# Reading a nanobody interface on a MarR-family regulator

One leucine stands out on this target: a greasy side chain on a helix whose neighbours are mostly glutamine, serine, threonine and charged residues. The target is a MarR family transcriptional regulator from Leuconostoc, a member of a family of bacterial DNA-binding proteins. The binder is a nanobody, a single antibody domain that makes contact mainly through three loops, CDR1, CDR2 and CDR3.

Every structure and every binding effect below is computed from models, not measured, so read each as a prediction.

Target sequence: MEKQQQFEKIKQLLRDSHSEDDAEQQWFLKHARSEQSRDFIATQKRFTHSELQILSQLVVNGNVTTFKILQQTSNLSQGMLSRYVNHLAQLTLIEKFHPQDNKKEISLRLTNLGEELGRLHLELHQRISTNEQKILEEYTEQEINTMLEVVSKLIAARQHI

Starting nanobody: QVQLVETGGGLVQAGGSLRLSCAASGNFFGMLNMGWYRQAPGKQRELVAAINMYGNTNYADSVQGRFTISRDNAKNAVYLQMNSLTPEDTAVYFCNAKLWFPTPDFKNPSYWGQGTQVTVSS

This is the structural model for those sequences.
Amino acid sequence: MEKQQQFEKIKQLLRDSHSEDDAEQQWFLKHARSEQSRDFIATQKRFTHSELQILSQLVVNGNVTTFKILQQTSNLSQGMLSRYVNHLAQLTLIEKFHPQDNKKEISLRLTNLGEELGRLHLELHQRISTNEQKILEEYTEQEINTMLEVVSKLIAARQHI
Amino acid sequence: QVQLVETGGGLVQAGGSLRLSCAASGNFFGMLNMGWYRQAPGKQRELVAAINMYGNTNYADSVQGRFTISRDNAKNAVYLQMNSLTPEDTAVYFCNAKLWFPTPDFKNPSYWGQGTQVTVSS
């Protein structure tokens, strides 16, 4: 009875794991450092995780990259990546330009607002990773392996129906 | 962008020691998983030692007990102390940094230094 009840709770959590976007938005609102960024976050529809990761990759790479380099580091189709890049440019979070000596190559650079959001996204993930490490330390390797087995079997069972 | 610069390589006699240093640029060192790799002539690059952002270490079997990796987050640096060197340790040693993101849409970016030569004479 208790075992079956706990199992149903696990299944419910797996179904509900897609609802985290509001928590990230609230975190950004609390930690934004400029009034411009707070106003932007408060009035803008949510970003995709992919769009935020593009901003963060630009931050780590010195605020500039090329579309080619971004494509090489992406599992997205060229069309989908182009759509995200165009949306970020429309929002004035990045600027597209051509290098002086290569008019066929599209380069991308962060605006000040884009840099702040990219840095916030990096900080959020560092906090998430730290919290996940604390959780991991509460369990033995055997307990984690058991959880991996159970979750894997649950996912496989649902894919075979 | 993350840039990695290795120092401390050189020529040393068998049984000797060297300490390699890798300086990383940027403000994100605390989020990087760092590693040392080496490549001998005609061989593939191989992992020597790694230290993740939490300080957990991992070593190749061939260097276990002789090499020690460490990091200093205040100085944005990672180190490799190499003791009891043998001619088989002769290689170019590369510093590596990996930034981890938990999204399937992107590969985790990886950055490499230019390498530093270590030569162990018999």

Numbering is sequential along each chain. The leucine is the target's Leu122, and in the starting model the binder's Phe28, Met31 and Phe101 all touch it. Elsewhere, CDR3 reaches the target's loop around Asn75, and the binder's Tyr54 in CDR2 lies near Ser129 and Gln133. Each step is compared with the best design so far.

## CDR3 between the helix and the Asn75 loop

**Step 1.** What's the verdict on phenylalanine 106 to tyrosine, in CDR3?

Prediction: Unfavourable, with weaker binding. Phe106 nestles among the target's Ser50, Gln53, Ile54, Ser74, Leu76 and Leu81. The model can't place Tyr106 dependably, so its new contacts can't be read. One inference is that the added hydroxyl makes the ring less suited to greasy neighbours such as Ile54 and Leu76. The starting design remains the best so far.

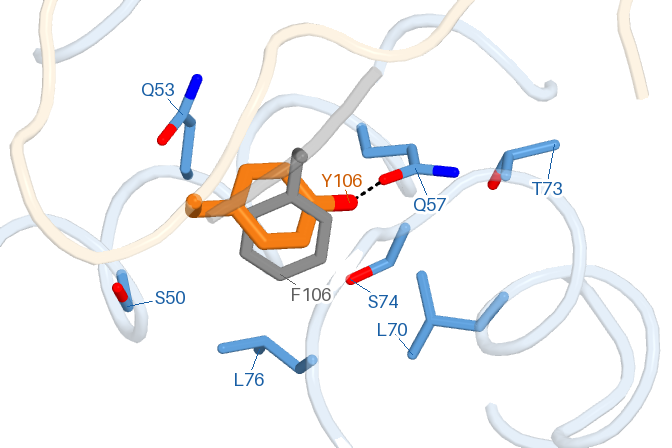
Close-up of phenylalanine 106 to tyrosine, old side chain gray, new one orange, with target residues including Ser50, Gln53 and Leu76 in blue. Throughout, dashed lines are the polar contacts of just the one model drawn; the text follows the consensus of the predictions, so the two can differ.

**Step 2.** Does proline 102 to asparagine, also in CDR3, cost us anything in binding to the target?

Prediction: No, it gains binding. Pro102 rests on the target's His125, while Asn102 makes no lasting contact. Other residues change: the binder's Trp100 now touches Leu122 and His125, and Tyr54 hydrogen-bonds to the backbone of Thr130. Some contacts disappear too, including a backbone hydrogen bond from Gln1 to Val60. The new side chain's own contacts don't explain the gain. This substitution is carried forward.

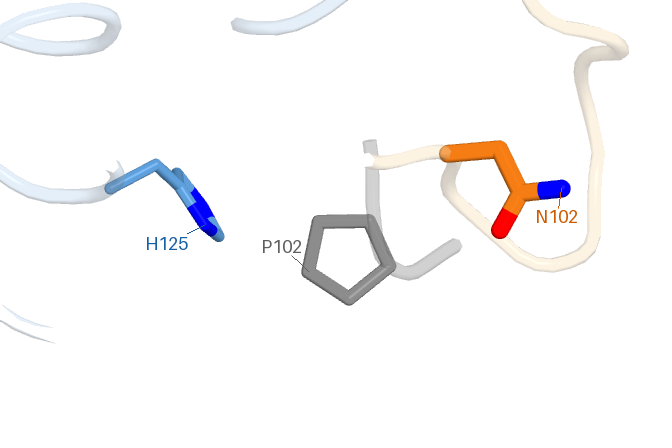
Close-up of proline 102 to asparagine, with the target's His125.

## CDR2 along the Gln126–Glu137 helix

**Step 3.** What are methionine 53 to phenylalanine, in CDR2, and asparagine 108 to glutamine, in CDR3, likely to do to binding together?

Prediction: Likely enhance it. Met53 only grazes the target's Gln126, whereas Phe53 lies against Ser129 and Thr130. Residue 108 has no lasting contact in either form. Nearby, Tyr54 gives up its hydrogen bonds to the backbone of Ser129 and Thr130 and gains one to Glu137. The larger aromatic side chain probably covers more of the helix, but the pair was not separated, so neither substitution can claim the gain. Both are carried forward.

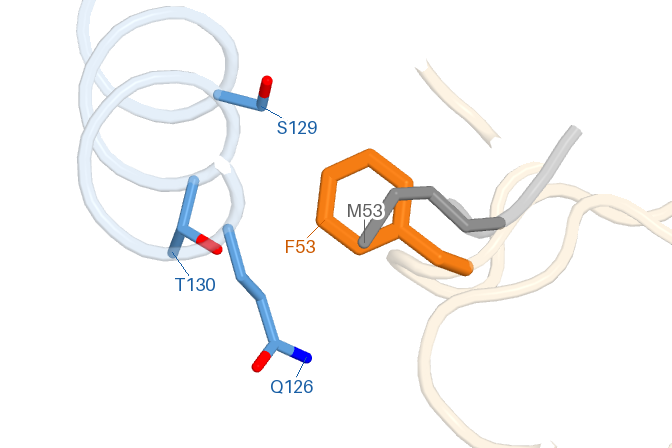
Close-up of methionine 53 to phenylalanine, with the target's Gln126, Ser129 and Thr130.

**Step 4.** Statement: tyrosine 54 to serine, made together with phenylalanine 106 to tyrosine, would impair recognition of the target. True?

Prediction: True, recognition would be badly impaired. Tyr54 touches Thr130, Gln133 and Glu137 and hydrogen-bonds to Glu137. Phe106 still sits among Ser50, Gln53, Ile54, Ser74 and Leu76. Neither replacement has a dependable modelled position. Serine is probably too small to span what tyrosine covers, though the two effects can't be divided. The best design so far is unchanged.

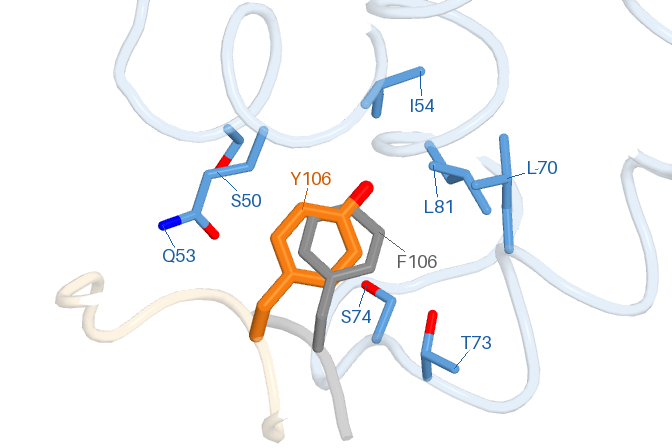
Close-up of phenylalanine 106 to tyrosine, with target residues including Ser50, Gln53, Ile54 and Ser74.

## Where CDR1 and CDR3 meet the Leu122 helix

**Step 5.** What's the verdict on glycine 30 to threonine, in CDR1, with asparagine 102 to alanine, in CDR3?

Prediction: Neutral. Binding's essentially unchanged. Gly30 barely reaches the target's Gln126, while Thr30 hydrogen-bonds to it through both backbone and side chain. Residue 102 has no lasting contact before or after. Meanwhile Trp100 loses its touch on Leu122 and its hydrogen bond to Ser129, and Phe101 also leaves Leu122. The new polar contacts may simply be offset by those losses. Neither substitution is carried forward.

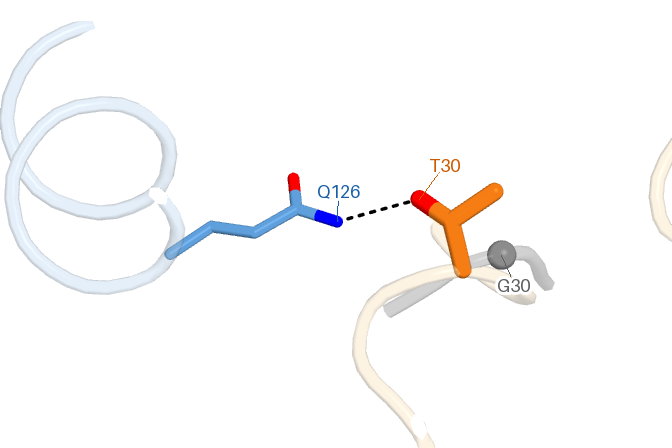
Close-up of glycine 30 to threonine, with the target's Gln126.

**Step 6.** Do tryptophan 100 to threonine and aspartate 105 to leucine, both in CDR3, cost us anything in binding to the target?

Prediction: Yes, binding is lost. Trp100 covers Leu122, His125, Gln126 and Ser129; Thr100 has only hydrogen bonds, to Gln126 and Ser129. Asp105 hydrogen-bonds to Ser50 and, through its backbone, to Ser74 and Asn75. Leu105 keeps only the Asn75 bond, while touching Ser50, Gln53 and Leu76. The whole binder also shifts on the target. Leucine's nonpolar side chain can't replace aspartate's bond to Ser50, a likely part of the loss, but the two substitutions remain entangled. The best design so far stands.

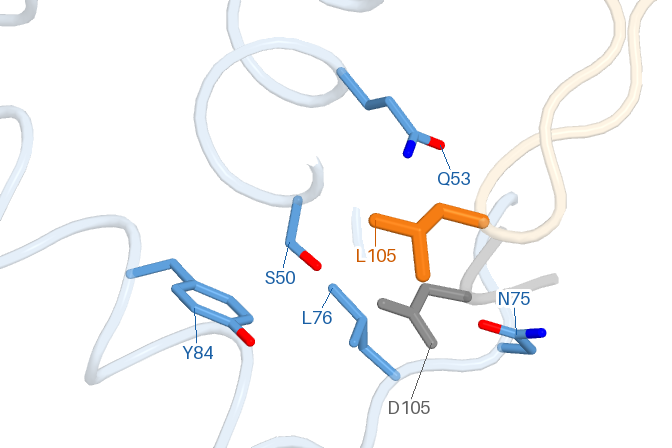
Close-up of aspartate 105 to leucine, with the target's Ser50, Gln53, Asn75, Leu76 and Tyr84.

**Step 7.** What are phenylalanine 28 to isoleucine, in CDR1, and tyrosine 54 to valine, in CDR2, likely to do to binding?

Prediction: Likely diminish it. Phe28 lies against Val59, Arg119 and Leu122, whereas Ile28 touches only Val60. Val54 keeps Thr130 and Gln133 but loses Glu137. That last loss makes sense, since valine's side chain has no polar group to hydrogen-bond with. Which substitution does more harm is unknown. Neither is kept.

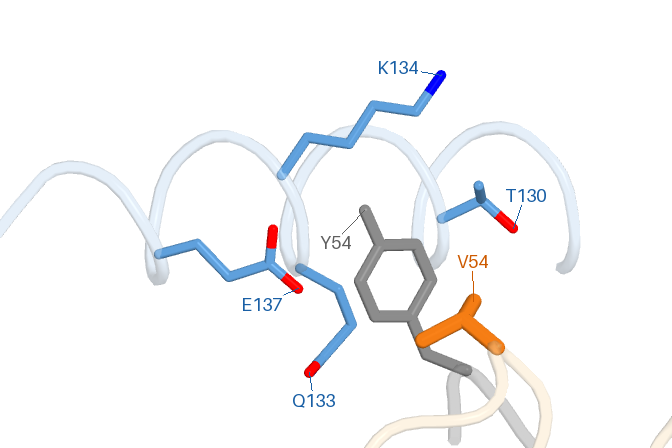
Close-up of tyrosine 54 to valine, with the target's Thr130, Gln133, Lys134 and Glu137.

**Step 8.** Statement: tyrosine 54 to arginine, paired with phenylalanine 101 to tyrosine in CDR3, would impair recognition of the target. True?

Prediction: True, recognition would be impaired. Arg54 forms a salt bridge with Glu137 but lies close to Lys134, which is also positive. Tyr101 gains hydrogen bonds to Gln53 and His121 while losing Phe101's contact with Leu122. Repulsion from Lys134 may offset some of the salt bridge's value, though the pair can't be untangled. The best design so far stays in place.

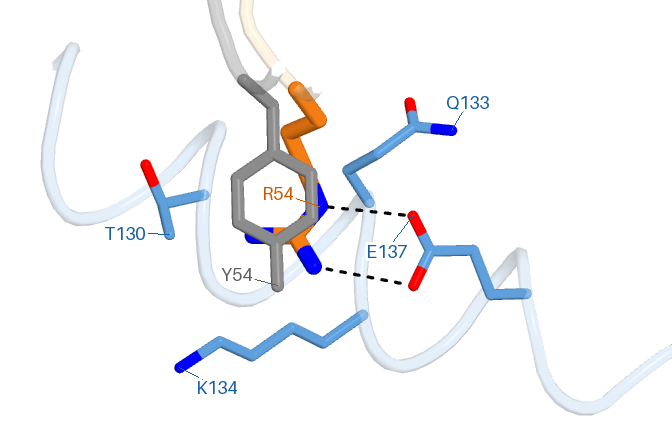
Close-up of tyrosine 54 to arginine, with the target's Thr130, Gln133, Lys134 and Glu137.

**Step 9.** What's the verdict on phenylalanine 101 to proline with asparagine 102 to alanine, side by side in CDR3?

Prediction: Favourable: binding improves. Phe101 touches His121, Leu122 and His125, yet Pro101 and Ala102 make no lasting contact. Around them, Trp100 reaches Ser56 while leaving His125 and Gln126, Leu99 meets Val60, and Thr103's backbone hydrogen-bonds to Asn75. Removing the bulky ring may give Trp100 room to resettle, but the credit belongs to the pair. Both substitutions are carried forward.

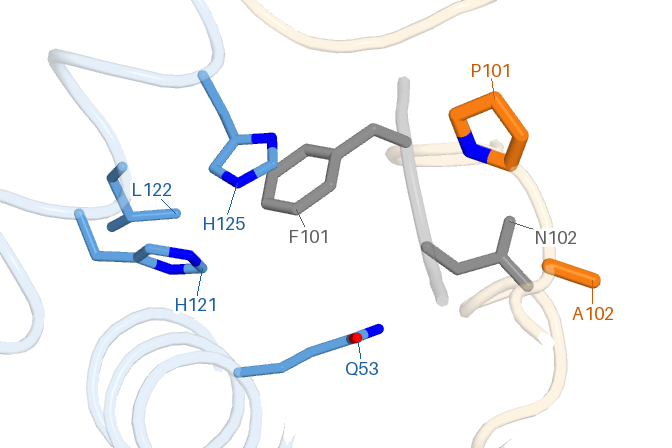
Close-up of phenylalanine 101 to proline and asparagine 102 to alanine, with the target's Gln53, His121, Leu122 and His125.

## CDR1 and CDR2 around Val60 and Gln133

**Step 10.** Does phenylalanine 28 to leucine, in CDR1, cost us anything in binding to the target?

Prediction: Yes, a great deal of binding is lost. Phe28 spans Val59, Val60 and Leu122; Leu28 holds only Val60. Elsewhere, Asn56 loses its hydrogen bond to Gln133 and Tyr111 loses one to Asn61. Leucine is greasy too, so the likely shortfall is the reach of the aromatic ring. Made alone, this substitution isolates the effect. Phe28 stays.

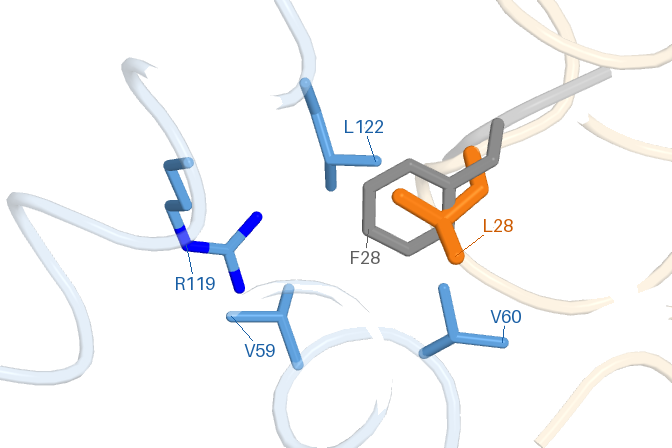
Close-up of phenylalanine 28 to leucine, with the target's Val59, Val60, Arg119 and Leu122.

**Step 11.** What's asparagine 58 to lysine, in CDR2, likely to do to binding?

Prediction: Likely next to nothing. Neither Asn58 nor Lys58 makes lasting contact with the target. The one recorded loss is elsewhere, in the backbone hydrogen bond from Thr103 to Asn75. With no close partner, the added positive charge probably has little to act on. The best design so far keeps asparagine.

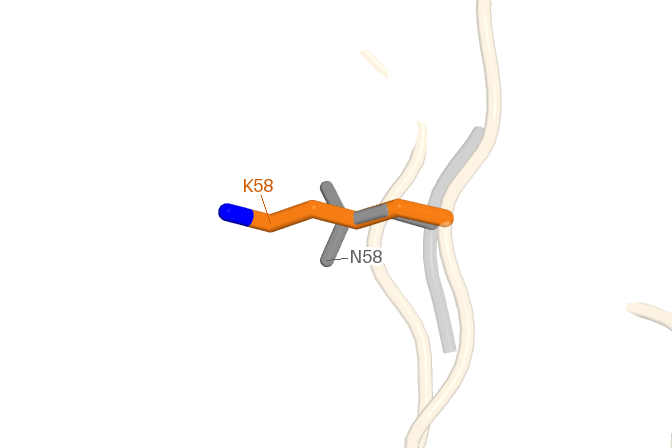
Close-up of asparagine 58 to lysine, with no target residue close enough to be drawn.

**Step 12.** Statement: asparagine 56 to phenylalanine, in CDR2, with threonine 103 to serine, in CDR3, would impair recognition of the target. True?

Prediction: True, recognition would be severely impaired. Asn56 hydrogen-bonds to Gln133, but Phe56 has no lasting contact. Ser103 keeps the backbone hydrogen bond to Asn75. Phe53 and Tyr54 also lose touch with Gln133. Phenylalanine's nonpolar side chain can't replace asparagine's hydrogen bond, which may be part of the reason, although the pair was made together. Neither is carried forward.

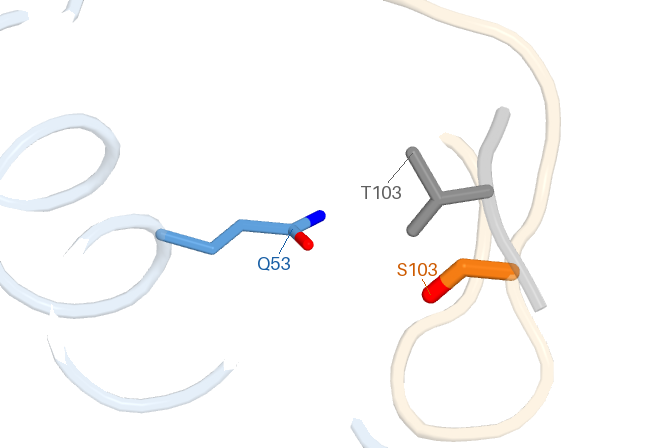
Close-up of threonine 103 to serine, with the target's Gln53.

**Step 13.** What's the verdict on tyrosine 54 to arginine combined with phenylalanine 106 to threonine?

Prediction: Strongly unfavourable, with much weaker binding. Arg54 touches Thr130 and bridges to Glu137, but no longer covers Gln133. Phe106 had rested among Ser50, Gln53, Ile54 and Ser74; Thr106 offers only a backbone hydrogen bond to Asn75. The binder also settles differently on the target. Threonine is probably too small to fill the ring's place, but the share due to each substitution is unresolved. The best design so far is unchanged.

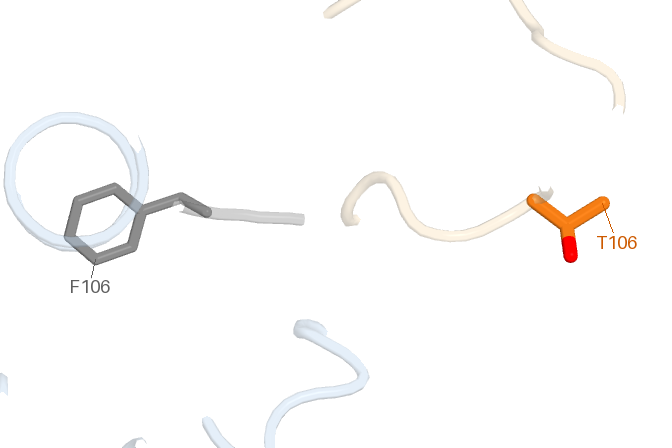
Close-up of phenylalanine 106 to threonine, the old binder laid onto the new pose, with no target residue close enough to be drawn.

## Back to Leu122

**Step 14.** Does methionine 31 to tyrosine, in CDR1, cost us anything in binding to the target?

Prediction: No real cost; binding holds. Met31 and Tyr31 both lie against Leu122 and Gln126. Tyrosine's aromatic ring can apparently stand in for methionine's greasy chain here. With no clear gain, methionine remains in the best design so far.

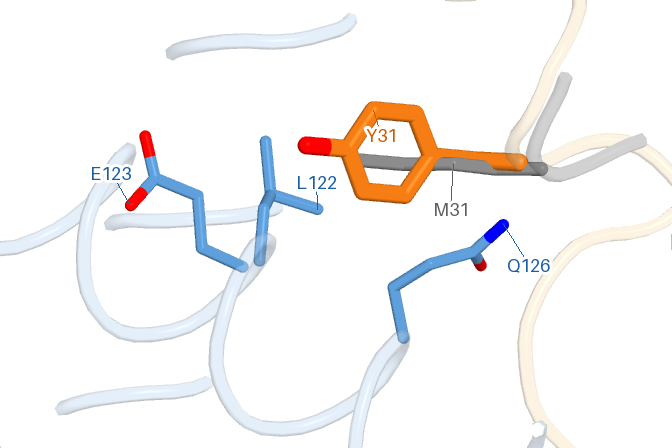
Close-up of methionine 31 to tyrosine, with the target's Leu122, Glu123 and Gln126.

**Step 15.** What are tryptophan 100 to tyrosine and proline 104 to glutamate, both in CDR3, likely to do to binding?

Prediction: Likely diminish it sharply. Trp100 spans Gln53, Ser56, Gln57, Val60 and Leu122. Tyr100 keeps Gln53, adding a hydrogen bond, and Leu122, but loses the other three. Glu104 preserves the backbone hydrogen bond to Asn75. The smaller tyrosine probably covers too little surface, though glutamate's part is untested. Neither substitution is kept.

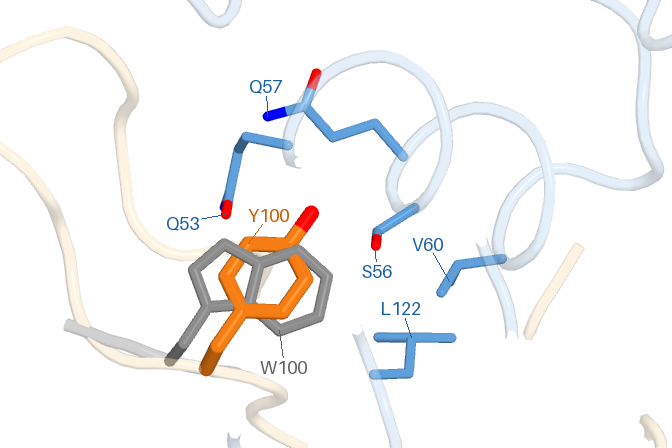
Close-up of tryptophan 100 to tyrosine, with the target's Gln53, Ser56, Gln57, Val60 and Leu122.

The best design overall is therefore the one from step 9, predicted to bind far better than the start. Its modelled interface carries moderate confidence.

Final nanobody: QVQLVETGGGLVQAGGSLRLSCAASGNFFGMLNMGWYRQAPGKQRELVAAINFYGNTNYADSVQGRFTISRDNAKNAVYLQMNSLTPEDTAVYFCNAKLWPATPDFKQPSYWGQGTQVTVSS

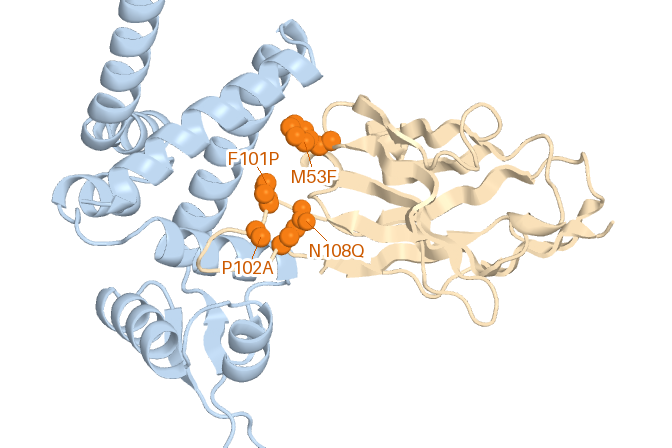
The whole final complex, target pale blue and binder pale orange, with side chains that differ from the start as orange spheres.

## What this target wants from a binder

The predictions favor an aromatic ring at binder position 28, over Val59, Val60 and Leu122. Leucine alone fails there, and isoleucine fails in a pair. Position 106 favors phenylalanine beside Ile54: tyrosine alone is worse, and threonine does badly in company. Tryptophan looks best at 100, where threonine and tyrosine both lose, though always alongside another substitution.

Tyrosine is favored at 54, near Gln133 and Glu137. Serine, valine and arginine all fall short, but never on their own. Aspartate at 105, bonding to Ser50, and asparagine at 56, bonding to Gln133, also look worth keeping, with the same doubt. Phenylalanine at 53 arrives in a winning pair.

Not every position needs a contact. At 101 and 102, proline and alanine together improve the prediction while touching nothing. Position 31 accepts methionine or tyrosine, and 58 tolerates lysine. What the predictions advise against is trimming the large aromatic side chains at 28 and 100, adding polarity at 106, or trusting one new salt bridge to repay lost contacts.